Design review of a nanobody against a Flammeovirgaceae response regulator

The target is a response regulator from Flammeovirgaceae, or possibly one domain of it: MDNNNYLIVEDQDIETMVTSRLIKKWFPDLVSTEKRNGKEALEYLSNSKNKFPGMIMVDLIMPIMDGFEFLERYDKTFHSKHPNTIVIVFTTSINPRDKTKALSFKCVSGFLEKPIGKDELMKVLK

The starting binder is a nanobody of 121 residues: QVQLVESGGRLVQTGGSLRLSCAASGDTSNIRYMGWFRQAPGKEREFVAAIYISDGSTYYADSVAGRFTISRDNAKNTVALQMNSLKPEDTAIYYCAANVLLSGGREKSYWGQGTQVTVSS

Here is the predicted structure of the unmutated complex.
């Protein structure tokens, strides 16, 4: 990771809190920014005053702009400019088509089931 | 729809113990996890503990690890939070929460009304 900031894109407050708390436990230096849908996340990433995150964790199932739409736009707009940012899909979906589709995006480095596990996250971060 | 009802909050002395309980009712068949969060005056709501229904795994905030234990009653959608070695810093409204998996993989979170825990010095 290029820096200690990471972005969580998740619409459920409980899941955001659980995820951020787990990551803080495992990696105390990481600082989260939290957005509730893909649109808010893209607005945050597009603002040059914000430091671009070293890691992005994005859920597939969200209102307004879901994770697939977010990944499509991210892949087109940000990935080539920020090749070192680690993009991880984390989701409740066990549908193999969702995993295949998520991993088809060039920007995606990993696909994790919720709740995230330390070992699984470390494998993607390595 | 899921309804959550907490009970057990009260005033206790520093070093004391307290057990909170939360009962889930309604459409409880797809609960992924249940947990406890708390909110002290002037602070944001923070995670305390969670238990995942599928495998019984438990997760705790560092501030409560070793002092609090979350558990689930068998065959019931009731969770408990055993709080030992209580400190004034544990004073907060404690909320029960449930995360439910809906059709199509959507999630929805349900929250209880909260129960007040006050730890006197």
């Amino acid at each position: 990771m290029d820096n200690n900031n990471y972005l969580i894109v998740e619409d459920q407050d409980i899941e955001t809190m659980v995820t951020s708390r787990l990551i803080k436990k495992w990696f105390p230096d990481l600082v989260s920014t939290e957005k509730r849908n893909g649109k808010e996340a893209l607005e945050y990433l597009s603002n040059s005053k914000n430091k671009f995150p070293g890691m992005i964790m994005v859920d597939l199932i969200m209102p307004i702009m879901d994770g697939f739409e977010f990944l499509e736009r991210y892949d087109k707009t940000f990935h080539s400019k920020h090749p070192n940012t680690i993009v991880i899909v984390f989701t409740t979906s066990i549908n193999p088509r969702d995993k295949t589709k998520a991993l088809s995006f060039k920007c995606v480095s990993g696909f994790l089931e919720k709740p995230i596990g330390k070992d699984e996250l470390m494998k993607v971060l390595k | 729809q899921v309804q959550l009802v907490e009970s057990g909050g009260r005033l206790v002395q520093t070093g004391g113990s307290l057990r909170l309980s939360c009962a889930a009712s309604g459409d409880t068949s797809n609960i992924r996890y249940m947990g406890w969060f708390r909110q002290a005056p002037g602070k944001e709501r923070e995670f305390v503990a969670a238990i995942y229904i599928s495998d019984g795994s438990t997760y705790y905030a560092d501030s409560v690890a070793g002092r609090f234990t979350i558990s689930r009653d068998n065959a019931k959608n009731t969770v408990a939070l055993q709080m030992n070695s209580l400190k004034p810093e544990d004073t907060a409204i404690y909320y029960c929460a449930a995360n439910v998996l809906l059709s199509g993989g959507r999630e929805k979170s349900y929250w209880g009304q909260g129960t007040q825990v006050t730890v006197s010095s």

The site centres on a helical stretch of the target from D13 to K24, which presents the nonpolar I14, M17, V18 and L22 alongside the charged E15 and R21. Beside it lie the acidic E10 and D59 and the loop residues Q12, I61, T92, K114 and P115. The nanobody meets this surface with all three CDR loops and part of its framework.

Numbering runs sequentially along each chain and follows no antibody scheme. All structures and changes in binding described here are computed predictions, not measurements.

The first candidate makes the substitution R32->L in CDR1, and is predicted to bind less tightly than the starting design. The arginine forms a salt bridge with target E15, rests against T92 and hydrogen-bonds to the backbone of K114. Leucine can supply neither polar interaction, which probably explains the loss, although the variant cannot be placed reliably on the target. The starting design remains the current lead.

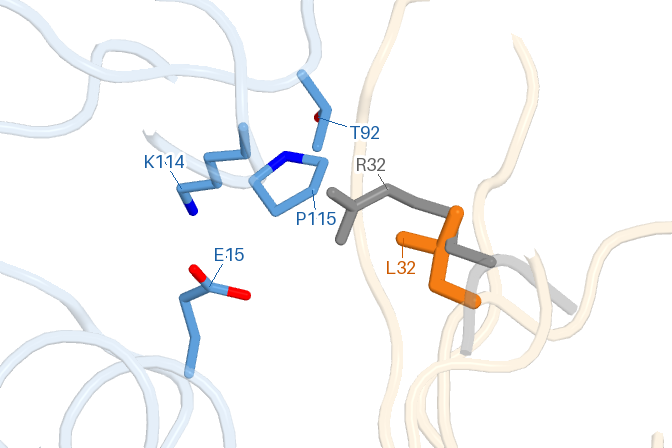
R32->L is shown near target E15, T92, K114 and P115, with the old side chain in gray, the new one in orange and target residues in blue. Here and below, any dashes link polar atoms that lie close in one sampled model; the discussion ignores those that don't recur across predictions.

The model suggests that E107->K in CDR3 greatly enhances recognition of the target. The glutamate pairs with target K114 but sits close to the like charges of E10, E15 and D59. Lysine reverses that balance, forming salt bridges with target E10, D11 and D59 and a hydrogen bond to the I61 backbone, at the price of lying near K114. A better charge match with the acidic patch is the likely benefit. Elsewhere, binder F37 and N99 gain contact with target D13 and I14 respectively, while binder D62 stops packing against target R21. This candidate becomes the current lead.

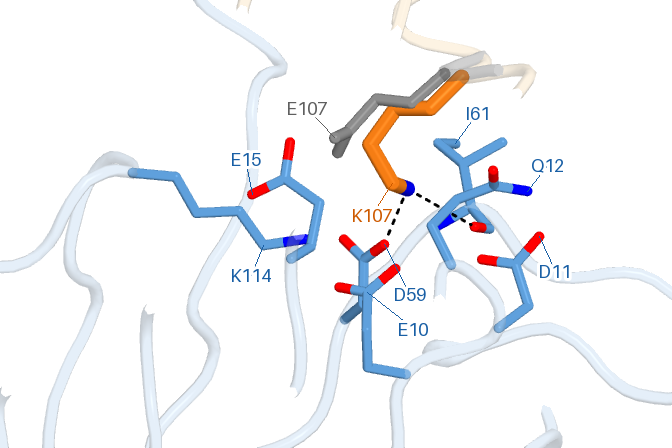
E107->K is shown among target E10, D11, Q12, E15, D59, I61 and K114.

With Y59->F in CDR2, predicted engagement of the target wanes sharply. In the current lead the tyrosine lies against target V18 and L22. Phenylalanine lacks only the hydroxyl, so that group appears to matter, but these nonpolar contacts do not say why, and the variant yields no trustworthy bound structure. Y59 stays.

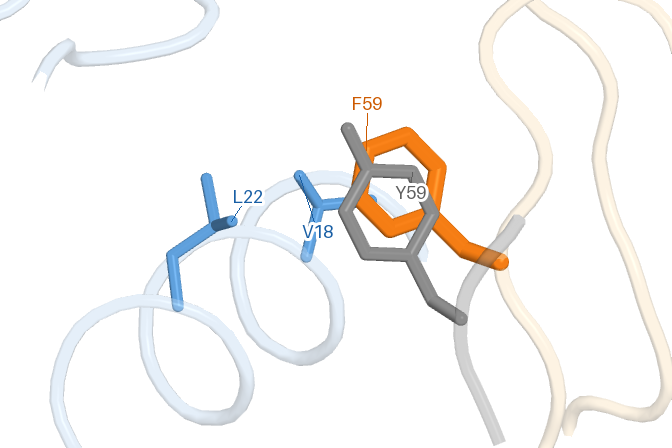
Y59->F is shown beside target V18 and L22.

The computed effect of combining R32->W in CDR1 with G104->R in CDR3 is to weaken binding greatly. Tryptophan cannot replace the arginine's salt bridge to target E15. The other substitution puts a long, charged side chain where a flexible glycine only grazes target I61. Either could do the damage, and the modelled complex is too uncertain to show new contacts. Neither is kept.

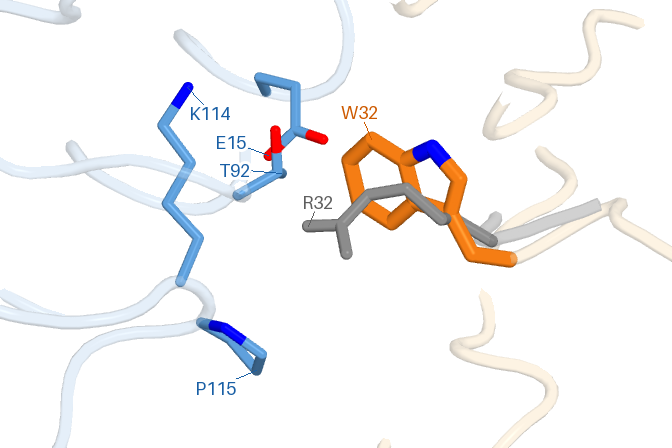
R32->W is shown near target E15, T92, K114 and P115, with the variant superimposed on the earlier design's pose.

The candidate carrying M34->W in CDR1 and K108->H in CDR3 is expected to bind less tightly than the current lead. Position 34 makes no lasting contact with the target as either residue, and position 108 only brushes target Q12 before and after. The contacts do not explain the decline. A bulky tryptophan might disturb the nanobody's own packing, but the two effects cannot be separated, and both substitutions are dropped.

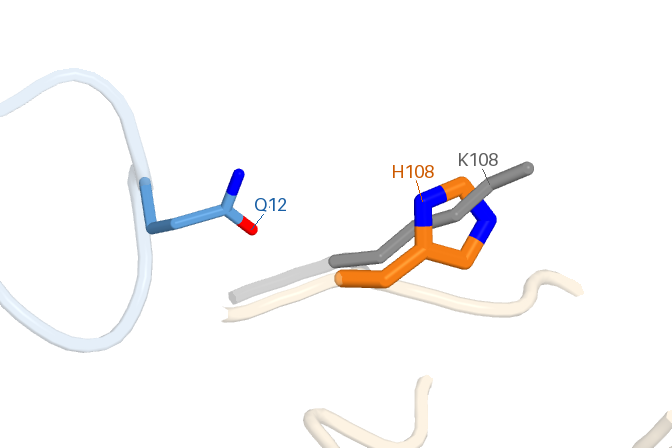
K108->H is shown next to target Q12.

Modelling indicates that K107->N severely hinders recognition. The short, neutral asparagine makes just a hydrogen bond to target Q12, giving up the lysine's salt bridges to E10, D11 and D59. Binder Y33, F37 and N99 also lose packing along the target helix, although binder Y52 gains a contact with target V18. This position seems to need reach, charge or both, and the current lead keeps its lysine.

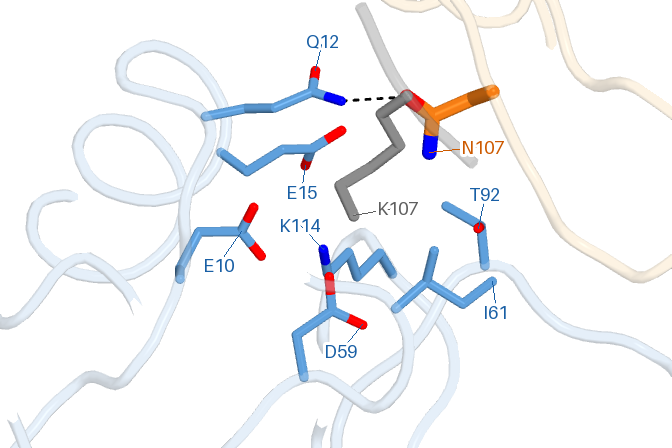
K107->N is shown with target E10, Q12, E15, D59, I61, T92 and K114.

After Y52->L in CDR2, modelled engagement persists essentially unchanged. Leucine sits against target P115 as the tyrosine does, which suggests that this contact does not need an aromatic ring. Binder R32 gains a hydrogen bond to the target K114 backbone, while binder G105 loses its bond to target T92 and binder K107 its packing against target E15. With no clear gain, Y52 is retained.

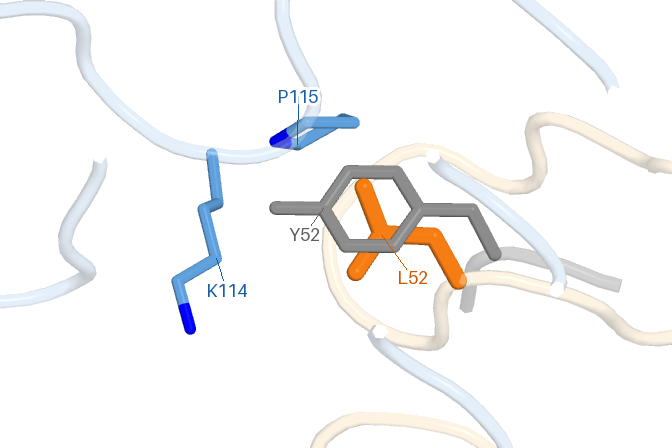
Y52->L is shown beside target K114 and P115.

What N99->L in CDR3 does to predicted binding is strengthen it. The asparagine hydrogen-bonds to target Q12 and touches I14, whereas leucine lies against Q12 and E15. Even polar side chains have carbon stretches that can be covered, and covering them may be worth more here than the lost hydrogen bond. Binder R32 also regains its bond to the target K114 backbone, while binder Y33 loses contact with target E15. The current lead now carries L99 and K107.

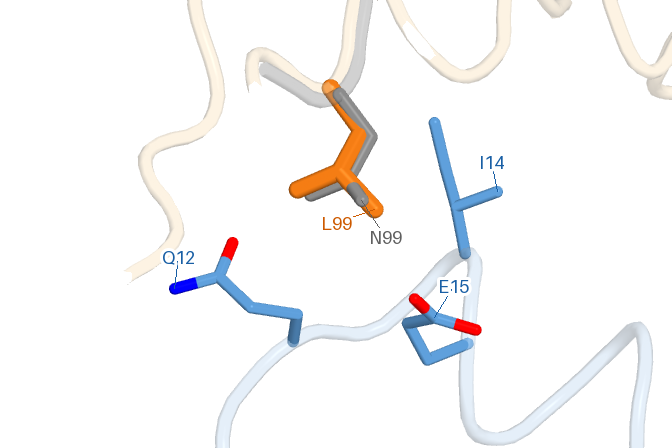
N99->L is shown against target Q12, I14 and E15.

The variant with K108->E and S109->T, both in CDR3, is predicted to bind about as tightly as the current lead. Position 108 stays at the fringe of target Q12 despite the charge reversal. Threonine keeps a hydroxyl and reproduces the serine's side-chain and backbone hydrogen bonds to Q12. The unchanged contacts fit the result, and this candidate is not adopted.

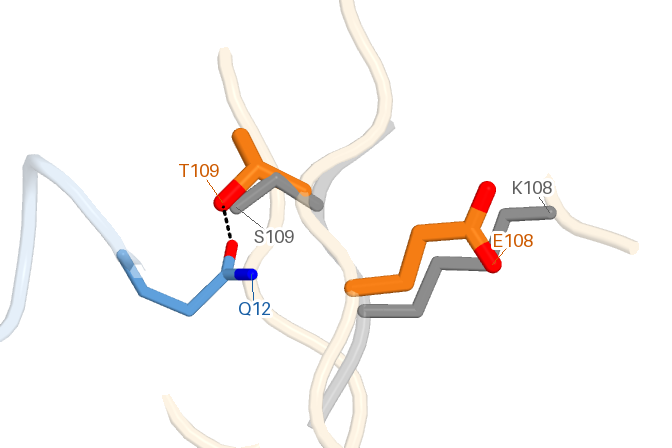
S109->T and K108->E are shown near target Q12.

According to the model, K107->E together with S109->T enhances recognition. In the current lead, K107 still pairs with target E10, D11 and D59, but its packing is limited to Q12. The restored glutamate forms a salt bridge with target K114, bonds to Q12 through its backbone and lies against Q12, E15 and T92, though it again faces acidic neighbours. T109 preserves the bonds to target Q12. Binder L99 gains contact with target I14, and binder R32 loses its bond to the target K114 backbone.

The contacts do not fully explain why lysine is favored earlier and a glutamate variant now. The preferred charge may depend on neighbours such as L99 and T109, but neither substitution is tested alone in this background, so the credit belongs to the pair. The current lead now has L99, E107 and T109.

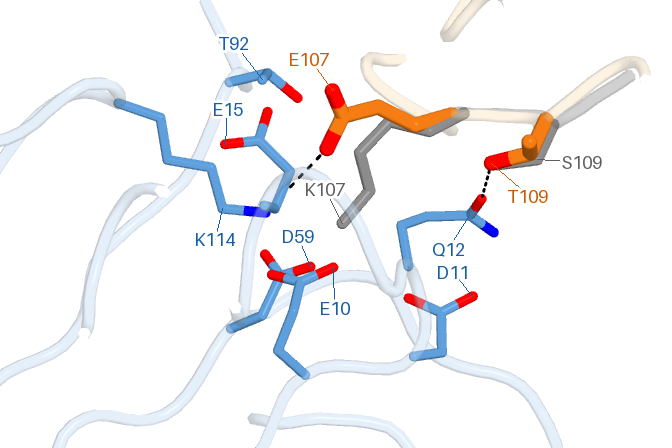
K107->E and S109->T are shown with target E10, D11, Q12, E15, D59, T92 and K114.

Computed engagement wanes with Y33->W in CDR1. Both rings cover target I14 and V18, and the only other change is a regained hydrogen bond from binder R32 to the target K114 backbone. No lost contact accounts for the result, though the larger ring may fit less comfortably against the helix. Y33 stays.

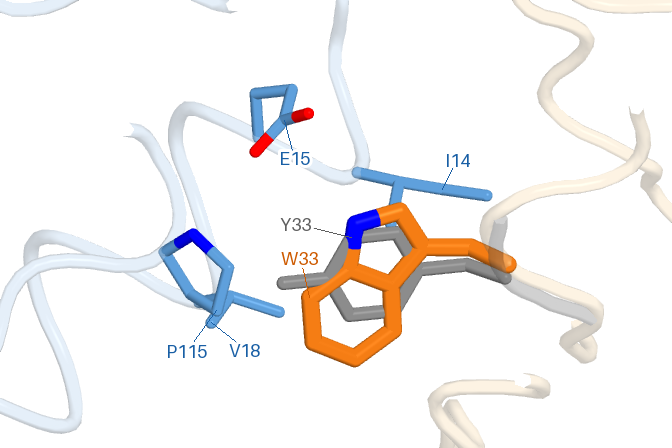
Y33->W is shown with target I14, E15, V18 and P115.

Pairing Y33->W with K108->H weakens predicted binding relative to the current lead. Here the tryptophan adds a hydrogen bond to target E15 while still covering I14 and V18, but binder D62 loses its salt bridge to target R21. Histidine, like lysine, hardly reaches target Q12. Since Y33->W is unfavorable alone, it is the likelier cause, and neither substitution goes forward.

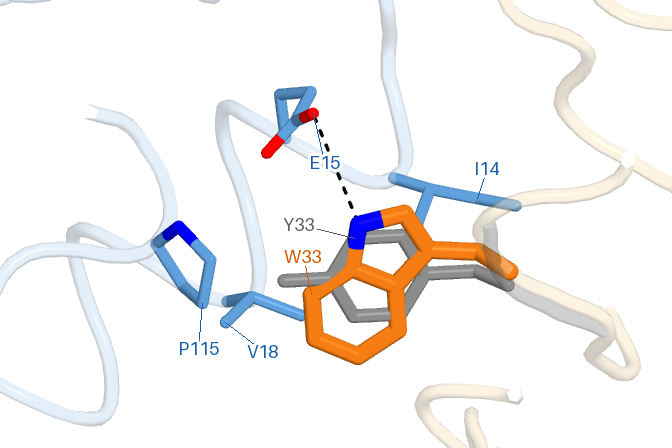
Y33->W in the paired variant is shown with target I14, E15, V18 and P115.

The Y59->P candidate is expected to bind far less tightly than the current lead. Proline touches target V18 and R21 where tyrosine covers V18 and L22. Binder E107 loses its packing against target E15, while binder R32 gains the bond to the target K114 backbone. Leaving L22 uncovered and constraining the binder's backbone may both contribute. Since phenylalanine also fares badly, the position seems to need the whole tyrosine side chain, which is retained.

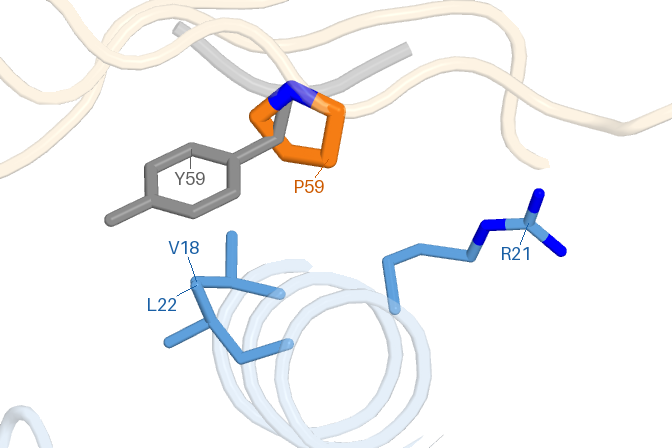
Y59->P is shown beside target V18, R21 and L22.

The model suggests that L99->Y strongly hinders recognition. Tyrosine keeps the leucine's contacts with target Q12, I14 and E15 and adds a hydrogen bond to E15, and binder R32 again bonds to the target K114 backbone. However, binder R32 and E107 both lose their packing against target T92. The larger ring plausibly crowds its neighbours, at a cost that extra hydrogen bonds do not repay. L99 stays.

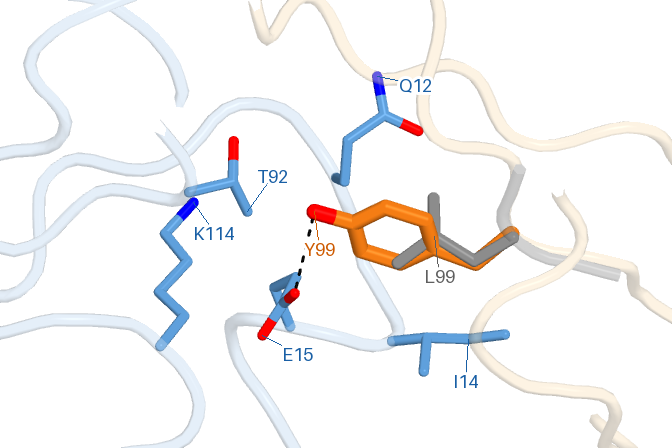
L99->Y is shown with target Q12, I14, E15, T92 and K114.

With K108->R, predicted engagement remains about the same. Arginine keeps the positive charge and, like lysine, only skims target Q12, so it probably has little opportunity to matter. The current lead is unchanged.

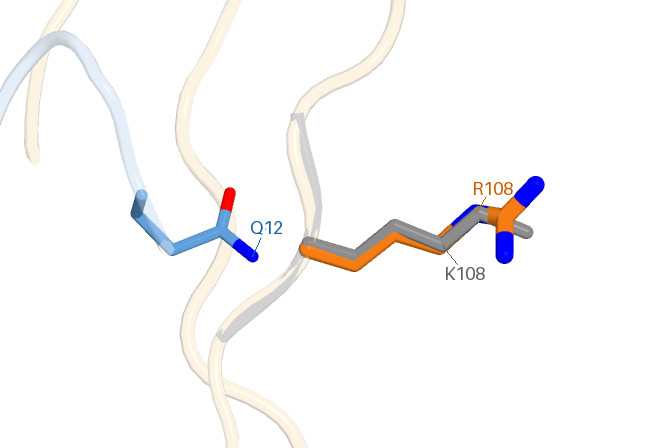
K108->R is shown next to target Q12.

The best design overall carries N99->L and S109->T, has position 107 back at its original glutamate, and is predicted to bind far better than the start, with a confidently modelled interface. Its sequence is: QVQLVESGGRLVQTGGSLRLSCAASGDTSNIRYMGWFRQAPGKEREFVAAIYISDGSTYYADSVAGRFTISRDNAKNTVALQMNSLKPEDTAIYYCAALVLLSGGREKTYWGQGTQVTVSS

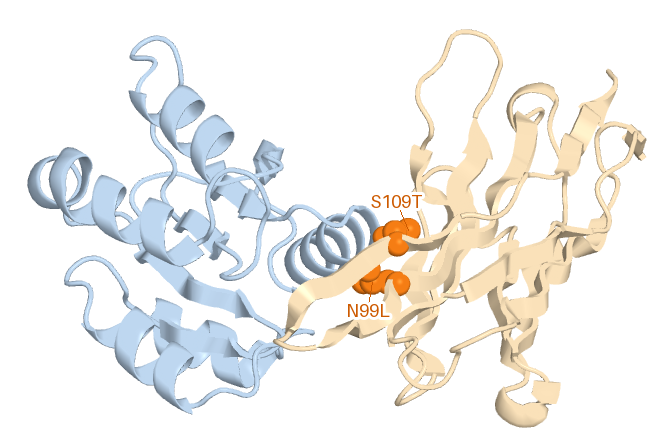
The whole final complex is shown with the target in pale blue, the binder in pale orange and the side chains changed by N99->L and S109->T as orange spheres.

The predictions favor a binder that covers the target's helix with nonpolar side chains and holds its edges with polar ones. Binder Y33, F37, F47 and Y59 together cover target I14, M17, V18 and L22. Binder position 99 does best with a medium-sized aliphatic residue, leucine, against target Q12, I14 and E15. Around these, binder R32 pairs with target E15, binder D62 pairs with target R21 and K24, and a small hydroxyl residue at binder position 109 bonds to target Q12. The framework contacts appear in the model but are untested by substitution.

At binder position 107, which lies between the target's acidic patch and its K114, the predictions favor a long, charged side chain, with the sign worth rechecking whenever nearby residues change. Binder position 52 accepts leucine as well as tyrosine, and position 108 shows little to gain. The predictions argue against a hydrophobic replacement for R32, tryptophan at 33, phenylalanine or proline at 59, tyrosine at 99 and asparagine at 107. M34->W, G104->R and K108->H appear only in unfavorable pairs, so their individual effects remain unknown.